Q: The target is 60S ribosomal protein L23A: MDALKKNSGHSRNLVPKVPRNTPNDIILYALTTEKAARCMDQFNTLVFYVEKTSTKPEIKKAITELYGFKVKKVNTLINKHGKKAYVRFDEKDAALEIASRIGAI

The starting nanobody, numbered sequentially rather than by an antibody scheme, is: QVQLVESGGGLVQPGGSLRLSCAASGFTFDDSDDVVLGWFRQAPGQGLEAVAAIFVIVNDIYYADSVKGRFTISRDNSKNTLYLQMNSLRAEDTAVYYCAAFIESLEDPNDTEDYWGQGTLVTVSS

Predicted starting complex, target first:
């Protein structure tokens, strides 16, 4: 990407972003724990582990690209196993449909 | 031992309000684990429906479309209590309401525990 002069503003440190060419570089795998299954069924939400430096907009774009459903909201947390993303969808039963496609249910 | 005890159910007229409480013991709501606290309901002859939930560690709230704008989920960590404020009640809100906590260890995501209350009946009738 051509590097234009940055506006004066806040930026994070100079840590370069890892190049990401596909959604699968961002979305690592879906959780299938009992809690994750309840999120799919009851909250229209899929739970993924994602690449640790990924951002909510990148996760949202990657999920929409992979599965074709509009993402309502992404929340993330970091634990010692990685970055966990709660991805909630706008369309009813989208999480269950995606889970069926990827074999998570 | 973890216990969830609901209270606040009863008979109310359409358009009325109720506040459900769920007192927790044996764990705290601000625990470092990945906790989802929720209210569910089951009307006669129907399956269990998620009404509202708090995803505690990510600080996010879910509402079913049928209750948005009328119900408010909240919690009071000092009292270790989850609440459901139900306003503008309708006949279709008649159900047994259950409090639930779904807990996943941050150290081992396969270490999960589900706890349910015994339910409190809400009847919305003239």
């Amino acid at each position: 990407m051509d590097a234009l002069k940055k506006n004066s503003g806040h930026s994070r440190n100079l840590v370069p972003k890892v190049p990401r060419n596909t959604p699968n570089d961002i979305i690592l795998y879906a959780l299938t724990t009992e809690k994750a299954a309840r999120c799919m069924d009851q909250f229209n939400t899929l739970v993924f582990y994602v690449e640790k430096t990924s951002t909510k907009p990148e996760i949202k774009k990657a999920i929409t690209e992979l599965y074709g459903f509009k993402v309502k909201k992404v929340n993330t947390l970091i634990n010692k196993h990685g970055k966990k993303a709660y991805v909630r969808f706008d369309e009813k039963d989208a999480a269950l449909e995606i889970a069926s496609r990827i074999g998570a249910i | 031992q973890v216990q969830l005890v609901e209270s606040g159910g009863g008979l109310v007229q359409p358009g009325g309000s109720l506040r459900l409480s769920c007192a927790a013991s044996g764990f705290t709501f601000d625990d470092s684990d990945d906790v989802v606290l929720g209210w569910f309901r089951q009307a006669p002859g129907q399956g269990l429906e998620a009404v509202a939930a708090i995803f505690v560690i990510v600080n996010d709230i879910y509402y079913a479309d049928s209750v948005k704008g009328r119900f408010t989920i909240s919690r009071d960590n000092s009292k270790n209590t989850l609440y459901l404020q139900m306003n503008s009640l309708r006949a279709e809100d008649t159900a047994v309401y259950y409090c639930a906590a779904f807990i996943e260890s941050l150290e081992d995501p396969n270490d999960t525990e589900d706890y349910w209350g015994q339910g409190t009946l809400v009847t919305v009738s003239s």

A: All structures and binding changes here are computed predictions, with no measurement to confirm them.

Q: What does D60Y do in the binder's CDR2?

A: D60 forms salt bridges with target K73 and R88 and a hydrogen bond with N75. With tyrosine there, predicted affinity is lower, so the starting design remains the parent, the best design so far. The mutant has no reliable pose, but losing the negative charge between two basic side chains is a likely cause.

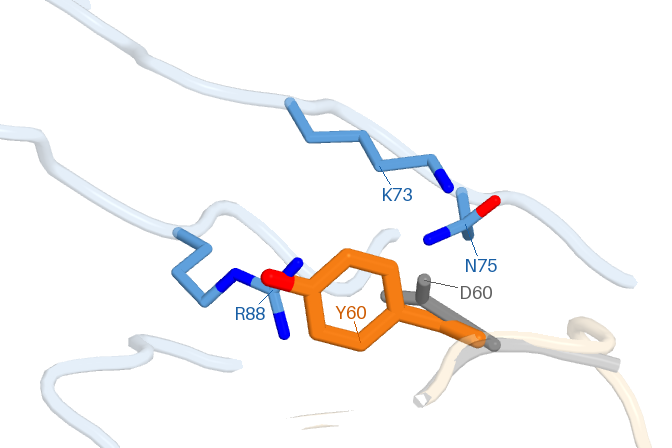
D60Y laid onto the parent's pose, with the old side chain gray, the new one orange, and target K73, N75 and R88 blue. Here and below, any dashes link polar atoms that lie close in one sampled model; the text follows the consensus of the predictions, so the two can differ.

Q: What about D114W, in CDR3?

A: D114 pairs with target R38 while sitting near the like charge of E34. The mutant underperforms the parent in silico. Its placement is uncertain; giving up the salt bridge probably costs more than easing the repulsion returns.

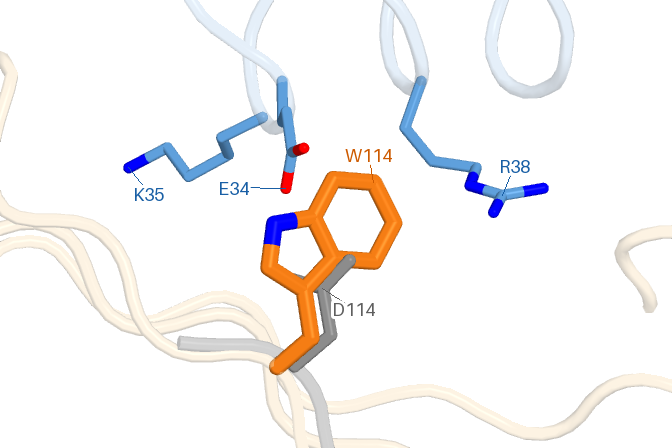
D114W beside target E34, K35 and R38.

Q: Suppose CDR2 takes V58W, I61P and Y62R together?

A: V58 rests against target N75, L77 and Y86, the I61 backbone hydrogen-bonds to target R88, and Y62 lies on target F43. By the model, this mutant is far less likely to bind, and no dependable structure emerges. Added bulk, a constrained backbone or a charge beside F43 could each be responsible.

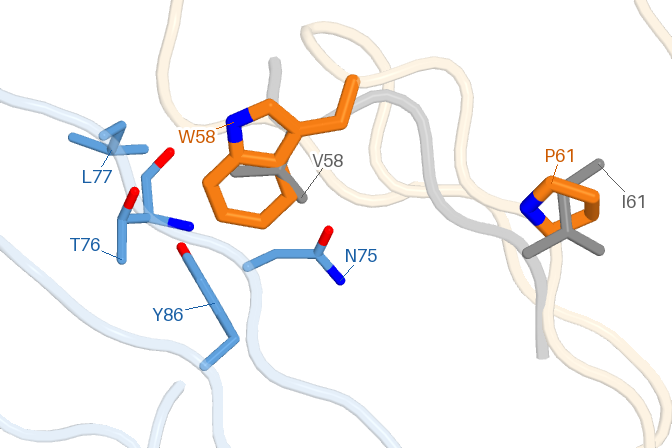
V58W and I61P overlaid on the parent's pose, with target N75, T76, L77 and Y86.

Q: How do E107D, T112Q and D114E fare in CDR3?

A: E107 leans on target K80 and has a backbone hydrogen bond to H81. T112 only grazes target E34, and D114 bridges to target R38. Predicted affinity is higher, and this mutant becomes the parent.

D107 keeps both contacts and adds a salt bridge to K80. Q112 reaches target T33 and hydrogen-bonds to the backbone of K35, which binder F102 now also touches. E114 still pairs with R38 near E34. The added polar contacts plausibly explain the gain, though this comparison cannot credit any one mutation.

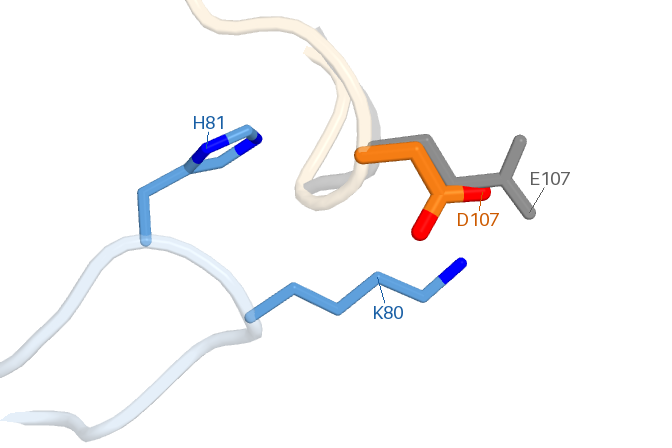
E107D with target K80 and H81.

Q: What happens with V35P in CDR1?

A: Binder V35 makes only glancing contact with target K35. Proline is predicted to be very harmful in this parent and is not kept. There is no trustworthy pose, and so slight a contact does not explain the loss. An altered loop shape is one possibility.

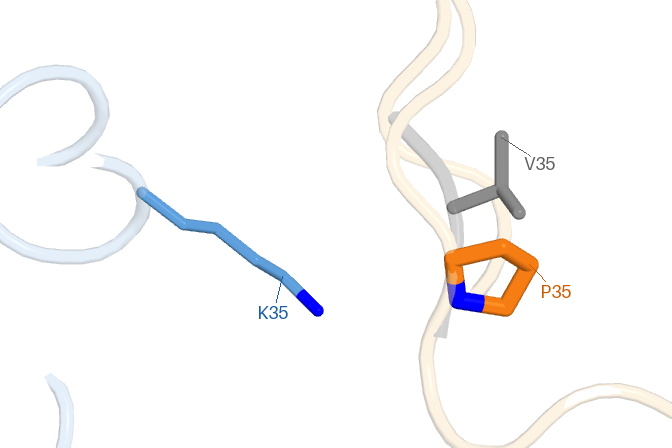
Binder V35P next to target K35.

Q: And V58I, combined with the reversions D107E and Q112T?

A: V58 sits on target N75, L77 and Y86, D107 engages target K80 and H81, and Q112 meets target T33 and the K35 backbone. In silico, the combination underperforms by a wide margin. Its contacts are unresolved. The reversions may undo the recent polar gains, and isoleucine may crowd the valine's site, but the effects cannot be separated.

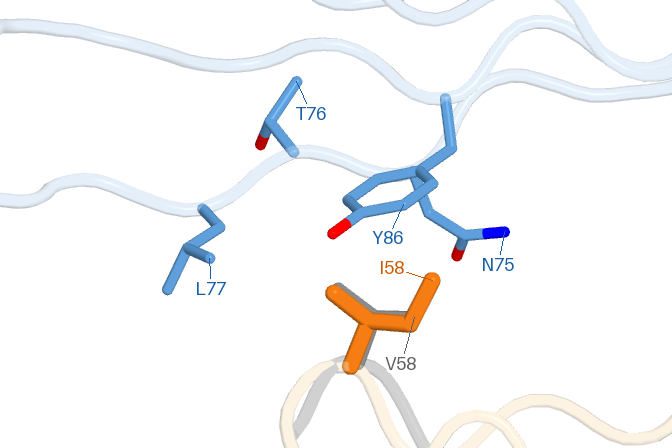
V58I among target N75, T76, L77 and Y86.

Q: What is the prediction for V36Y?

A: V36, in CDR1, nestles against target K35 and F43. Tyrosine is expected to hurt a great deal. The model cannot place this mutant with confidence; a large ring probably does not fit where the compact valine does.

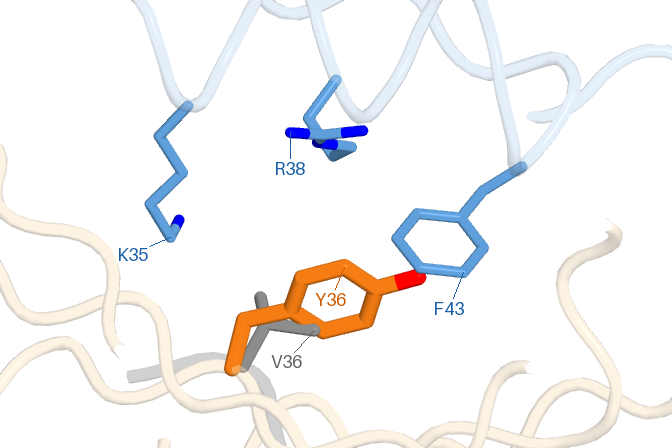
V36Y superimposed on the parent's pose, near target K35, R38 and F43.

Q: What if V36I comes with D60T and P109S?

A: V36 touches target K35 and F43, D60 holds target K73, N75 and R88, and P109 in CDR3 rests on target H81. Predicted affinity is much lower, with no clear binding geometry. Losing the aspartate's salt bridges is a reasonable suspect, although extra bulk at 36 or a looser CDR3 could contribute.

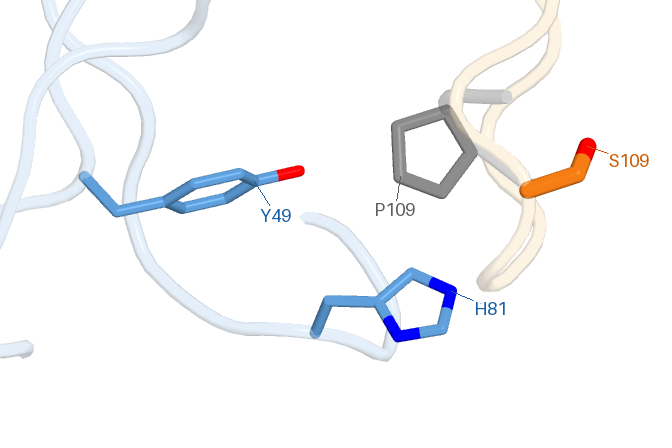
P109S placed on the parent's pose, with target Y49 and H81.

Q: How does Y62N do on its own?

A: The ring of binder Y62 lies against target F43. The mutant is much less likely to bind, according to the model. No firm pose is available, but a small, polar asparagine presumably cannot supply the same aromatic packing.

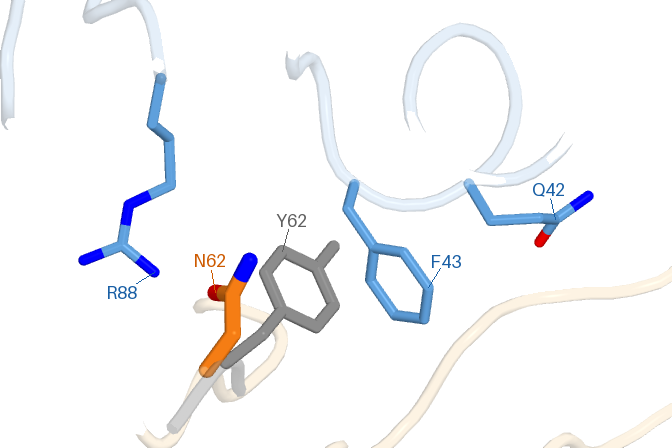
Y62N alongside target Q42, F43 and R88.

Q: And D60E?

A: D60 links target K73 and R88 through its charge and hydrogen-bonds to N75. Glutamate is predicted to be strongly harmful, and its contacts cannot be assigned. Since it keeps the charge and adds just one methylene, the site appears to depend on exactly where the carboxylate sits.

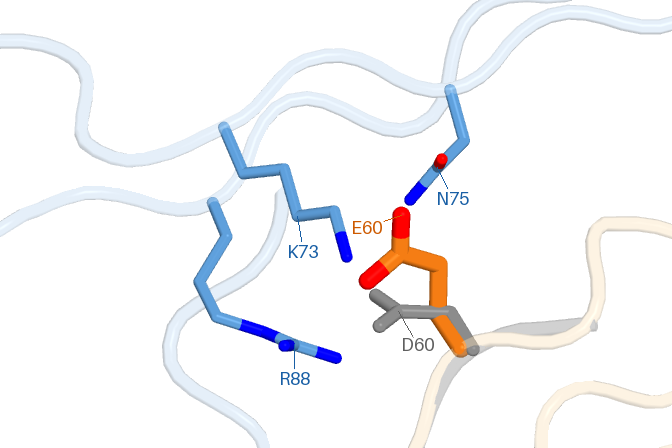
D60E overlaid on the parent's pose, with target K73, N75 and R88.

Q: What does L106G do in CDR3?

A: L106 lightly brushes target L77, N79, K80 and H81. The mutant falls far short of the parent in silico and has no settled pose. Those light contacts hardly account for so large an effect; glycine may also make the loop too flexible to hold its shape.

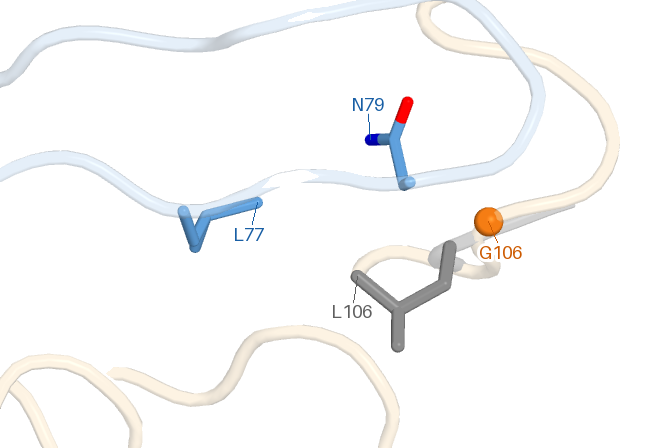
L106G near target L77 and N79.

Q: What about N110D, further along that loop?

A: Binder N110 has no consistent contact with the target. With aspartate, predicted affinity is far lower. The mutant cannot be positioned reliably, and the contacts offer no explanation.

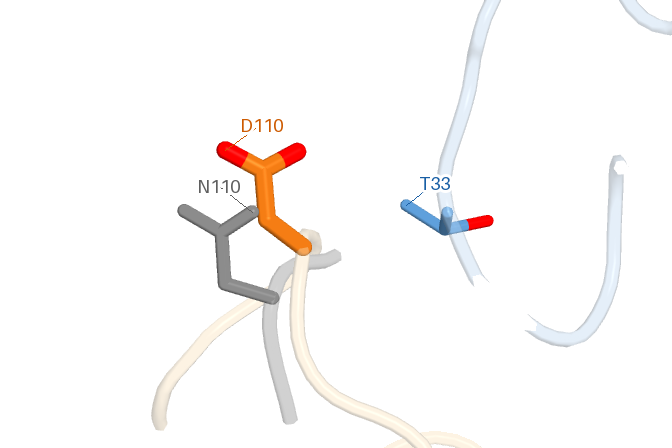
N110D set onto the parent's pose, with target T33.

Q: How does E113R compare with the parent?

A: E113, also in CDR3, likewise has no consistent target contact. The mutant greatly outperforms the parent in silico and takes its place.

R113 finds no steady partner either. Binder I57 even loses its packing against target L77, and binder D107 its backbone hydrogen bond to target H81, so the contacts do not explain the gain. Perhaps reversing a charge eases repulsion within this very acidic loop.

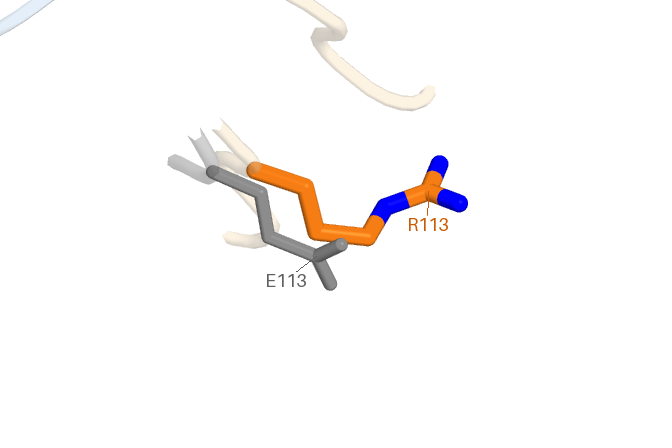
E113R, with no target residue close enough to be drawn.

Q: What comes of D60R, I61E and P109E together?

A: D60 pairs with target K73 and R88, the I61 backbone bonds to that same arginine, and P109 now contacts target N79 and H81. The set is expected to hurt severely. No credible pose results. Arginine at 60 would face two positive charges, a plausible penalty, though the other mutations may share the blame.

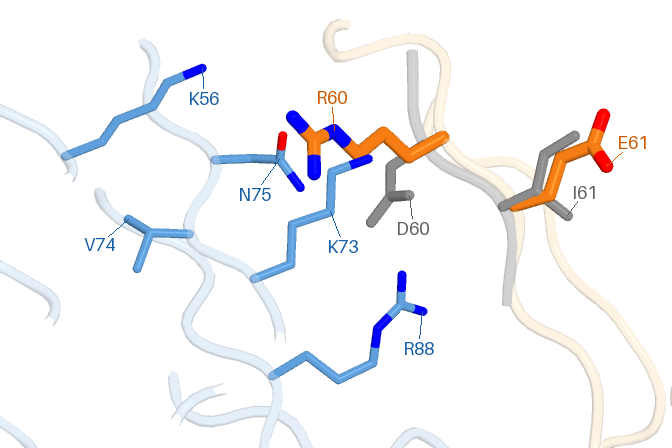
D60R and I61E laid over the parent's pose, with target K56, K73, V74, N75 and R88.

Q: What does V35P do in the current parent?

A: Here binder V35 has no lasting contact with the target. This time proline is predicted to be helpful, and it is carried forward.

P35 only skims target K35. Elsewhere, binder I57 regains target L77, and binder E104 packs against and hydrogen-bonds to target T33. Binder F102 and P109 lose their packing on target K35 and H81, respectively. Proline may help by setting the shape of CDR1. The parent in which it is predicted to be very harmful differs only by lacking E113R, so its effect seems to depend on context.

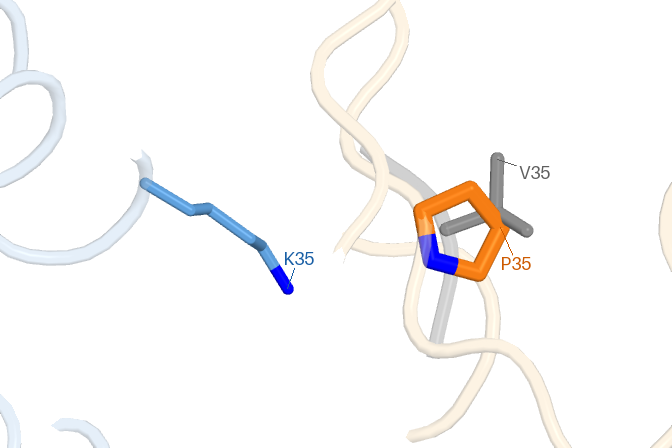
Binder V35P shown with target K35.

Q: How about V36N, F55Y and L106A?

A: V36 contacts target K35 and F43, and F55 in CDR2 covers target C39, F43 and Y86. L106 now rests on target N79, with a backbone hydrogen bond to H81. The model rates this mutant far less likely to bind and leaves its pose in doubt. Each mutation adds polarity or trims a hydrophobic side chain, so poorer packing is likely, but none is isolated.

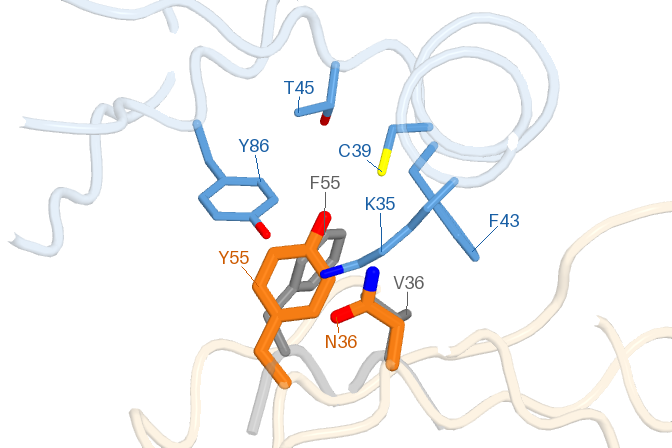
F55Y and V36N on the parent's pose, with target K35, C39, F43, T45 and Y86.

Q: And D34W with D60W and Q112R?

A: D34, in CDR1, forms salt bridges with target K35 and K84 and a hydrogen bond with Y86. D60 holds target K73, N75 and R88, while Q112 meets target T33, E34 and the K35 backbone. Predicted affinity drops sharply. The new contacts are unknown, but replacing two paired carboxylates with bulky rings probably contributes, as may losing the glutamine.

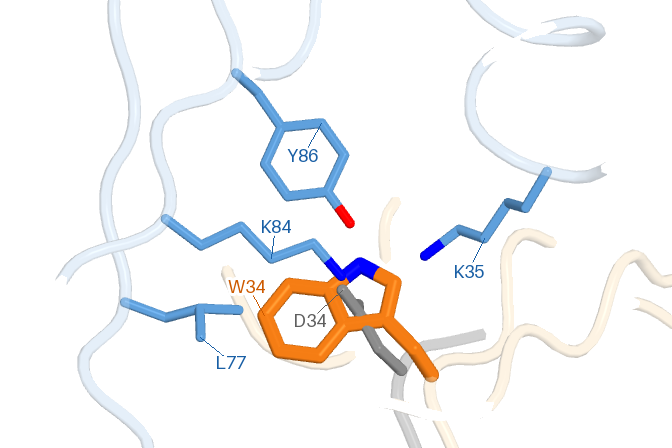
D34W superimposed on the parent's pose, with target K35, L77, K84 and Y86.

Q: What does the reversion E114D do?

A: Binder E114 makes a salt bridge with target R38. Shortening it is expected to hurt, so glutamate stays. D114 keeps the bridge but lies close to target E34, while binder Y62 gains a hydrogen bond to the backbone of target Q42. The longer glutamate seems to reach R38 with less repulsion from E34.

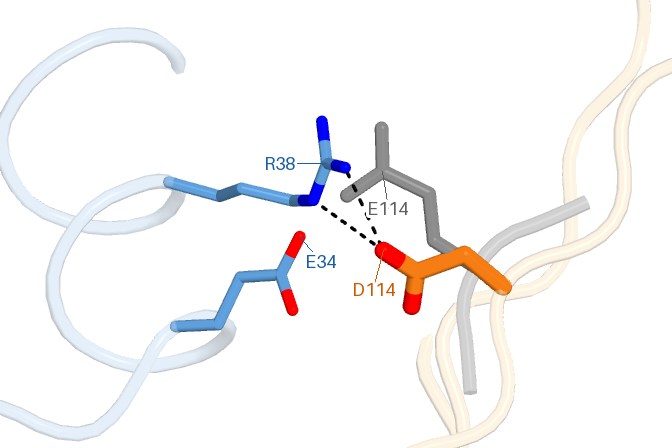
E114D with target E34 and R38.

Q: And Q112L?

A: Binder Q112 lies against target T33 and E34 and hydrogen-bonds to the K35 backbone. The mutant underperforms badly in silico, leaving the parent unchanged. Leucine packs against E34 and K35, but its side chain cannot make that bond. Binder E104 also loses its packing on target T33, though binder Y62 gains a bond to the target Q42 backbone. This suggests that the amide matters more than packing alone.

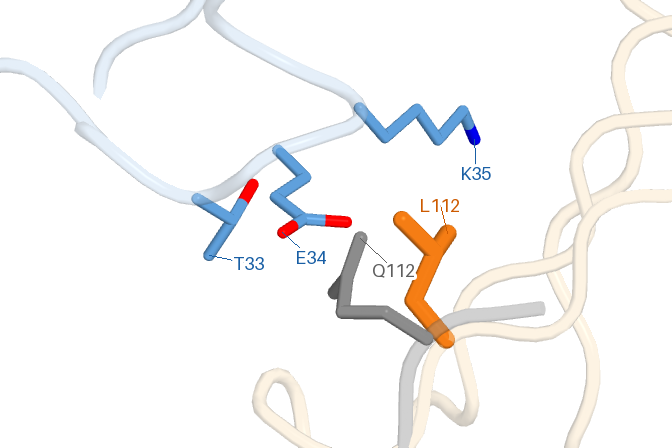
Q112L beside target T33, E34 and K35.

Q: Which design ranks highest overall?

A: The one carrying V35P, E107D, T112Q, E113R and D114E. Its predicted affinity is far higher than the starting design's, and its interface is modelled with confidence.

Its sequence is: QVQLVESGGGLVQPGGSLRLSCAASGFTFDDSDDPVLGWFRQAPGQGLEAVAAIFVIVNDIYYADSVKGRFTISRDNSKNTLYLQMNSLRAEDTAVYYCAAFIESLDDPNDQREYWGQGTLVTVSS

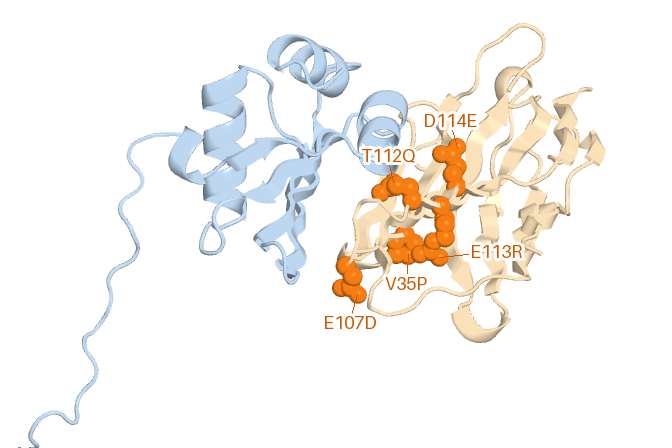
The whole final complex, with the target pale blue, the binder pale orange and the side chains that differ from the start as orange spheres.

Q: What does this target want from a binder?

A: The predictions favor hydrophobic packing around target F43, supplied by binder V36, F40, A50, A53, F55, Y62 and F102. Single mutants support a compact side chain at 36 and an aromatic ring at 62. Binder I57 and V58 extend the packing to target L77.

They also favor acids of suitable length facing the target's basic residues: aspartate at 60 for K73 and R88, and glutamate at 114 for R38. Binder D34 and E104 both pair with target K84, though neither is varied alone. Glutamine suits 112, where it bonds to the target backbone. Leucine at 106, asparagine at 110, arginine at 113 and, alongside that arginine, proline at 35 are preferred for less clear reasons, possibly loop shape.

The predictions argue against replacing binder D60, even with glutamate, and against a bulky ring at 36 or 114, asparagine at 62, glycine at 106, aspartate at 110 and leucine at 112.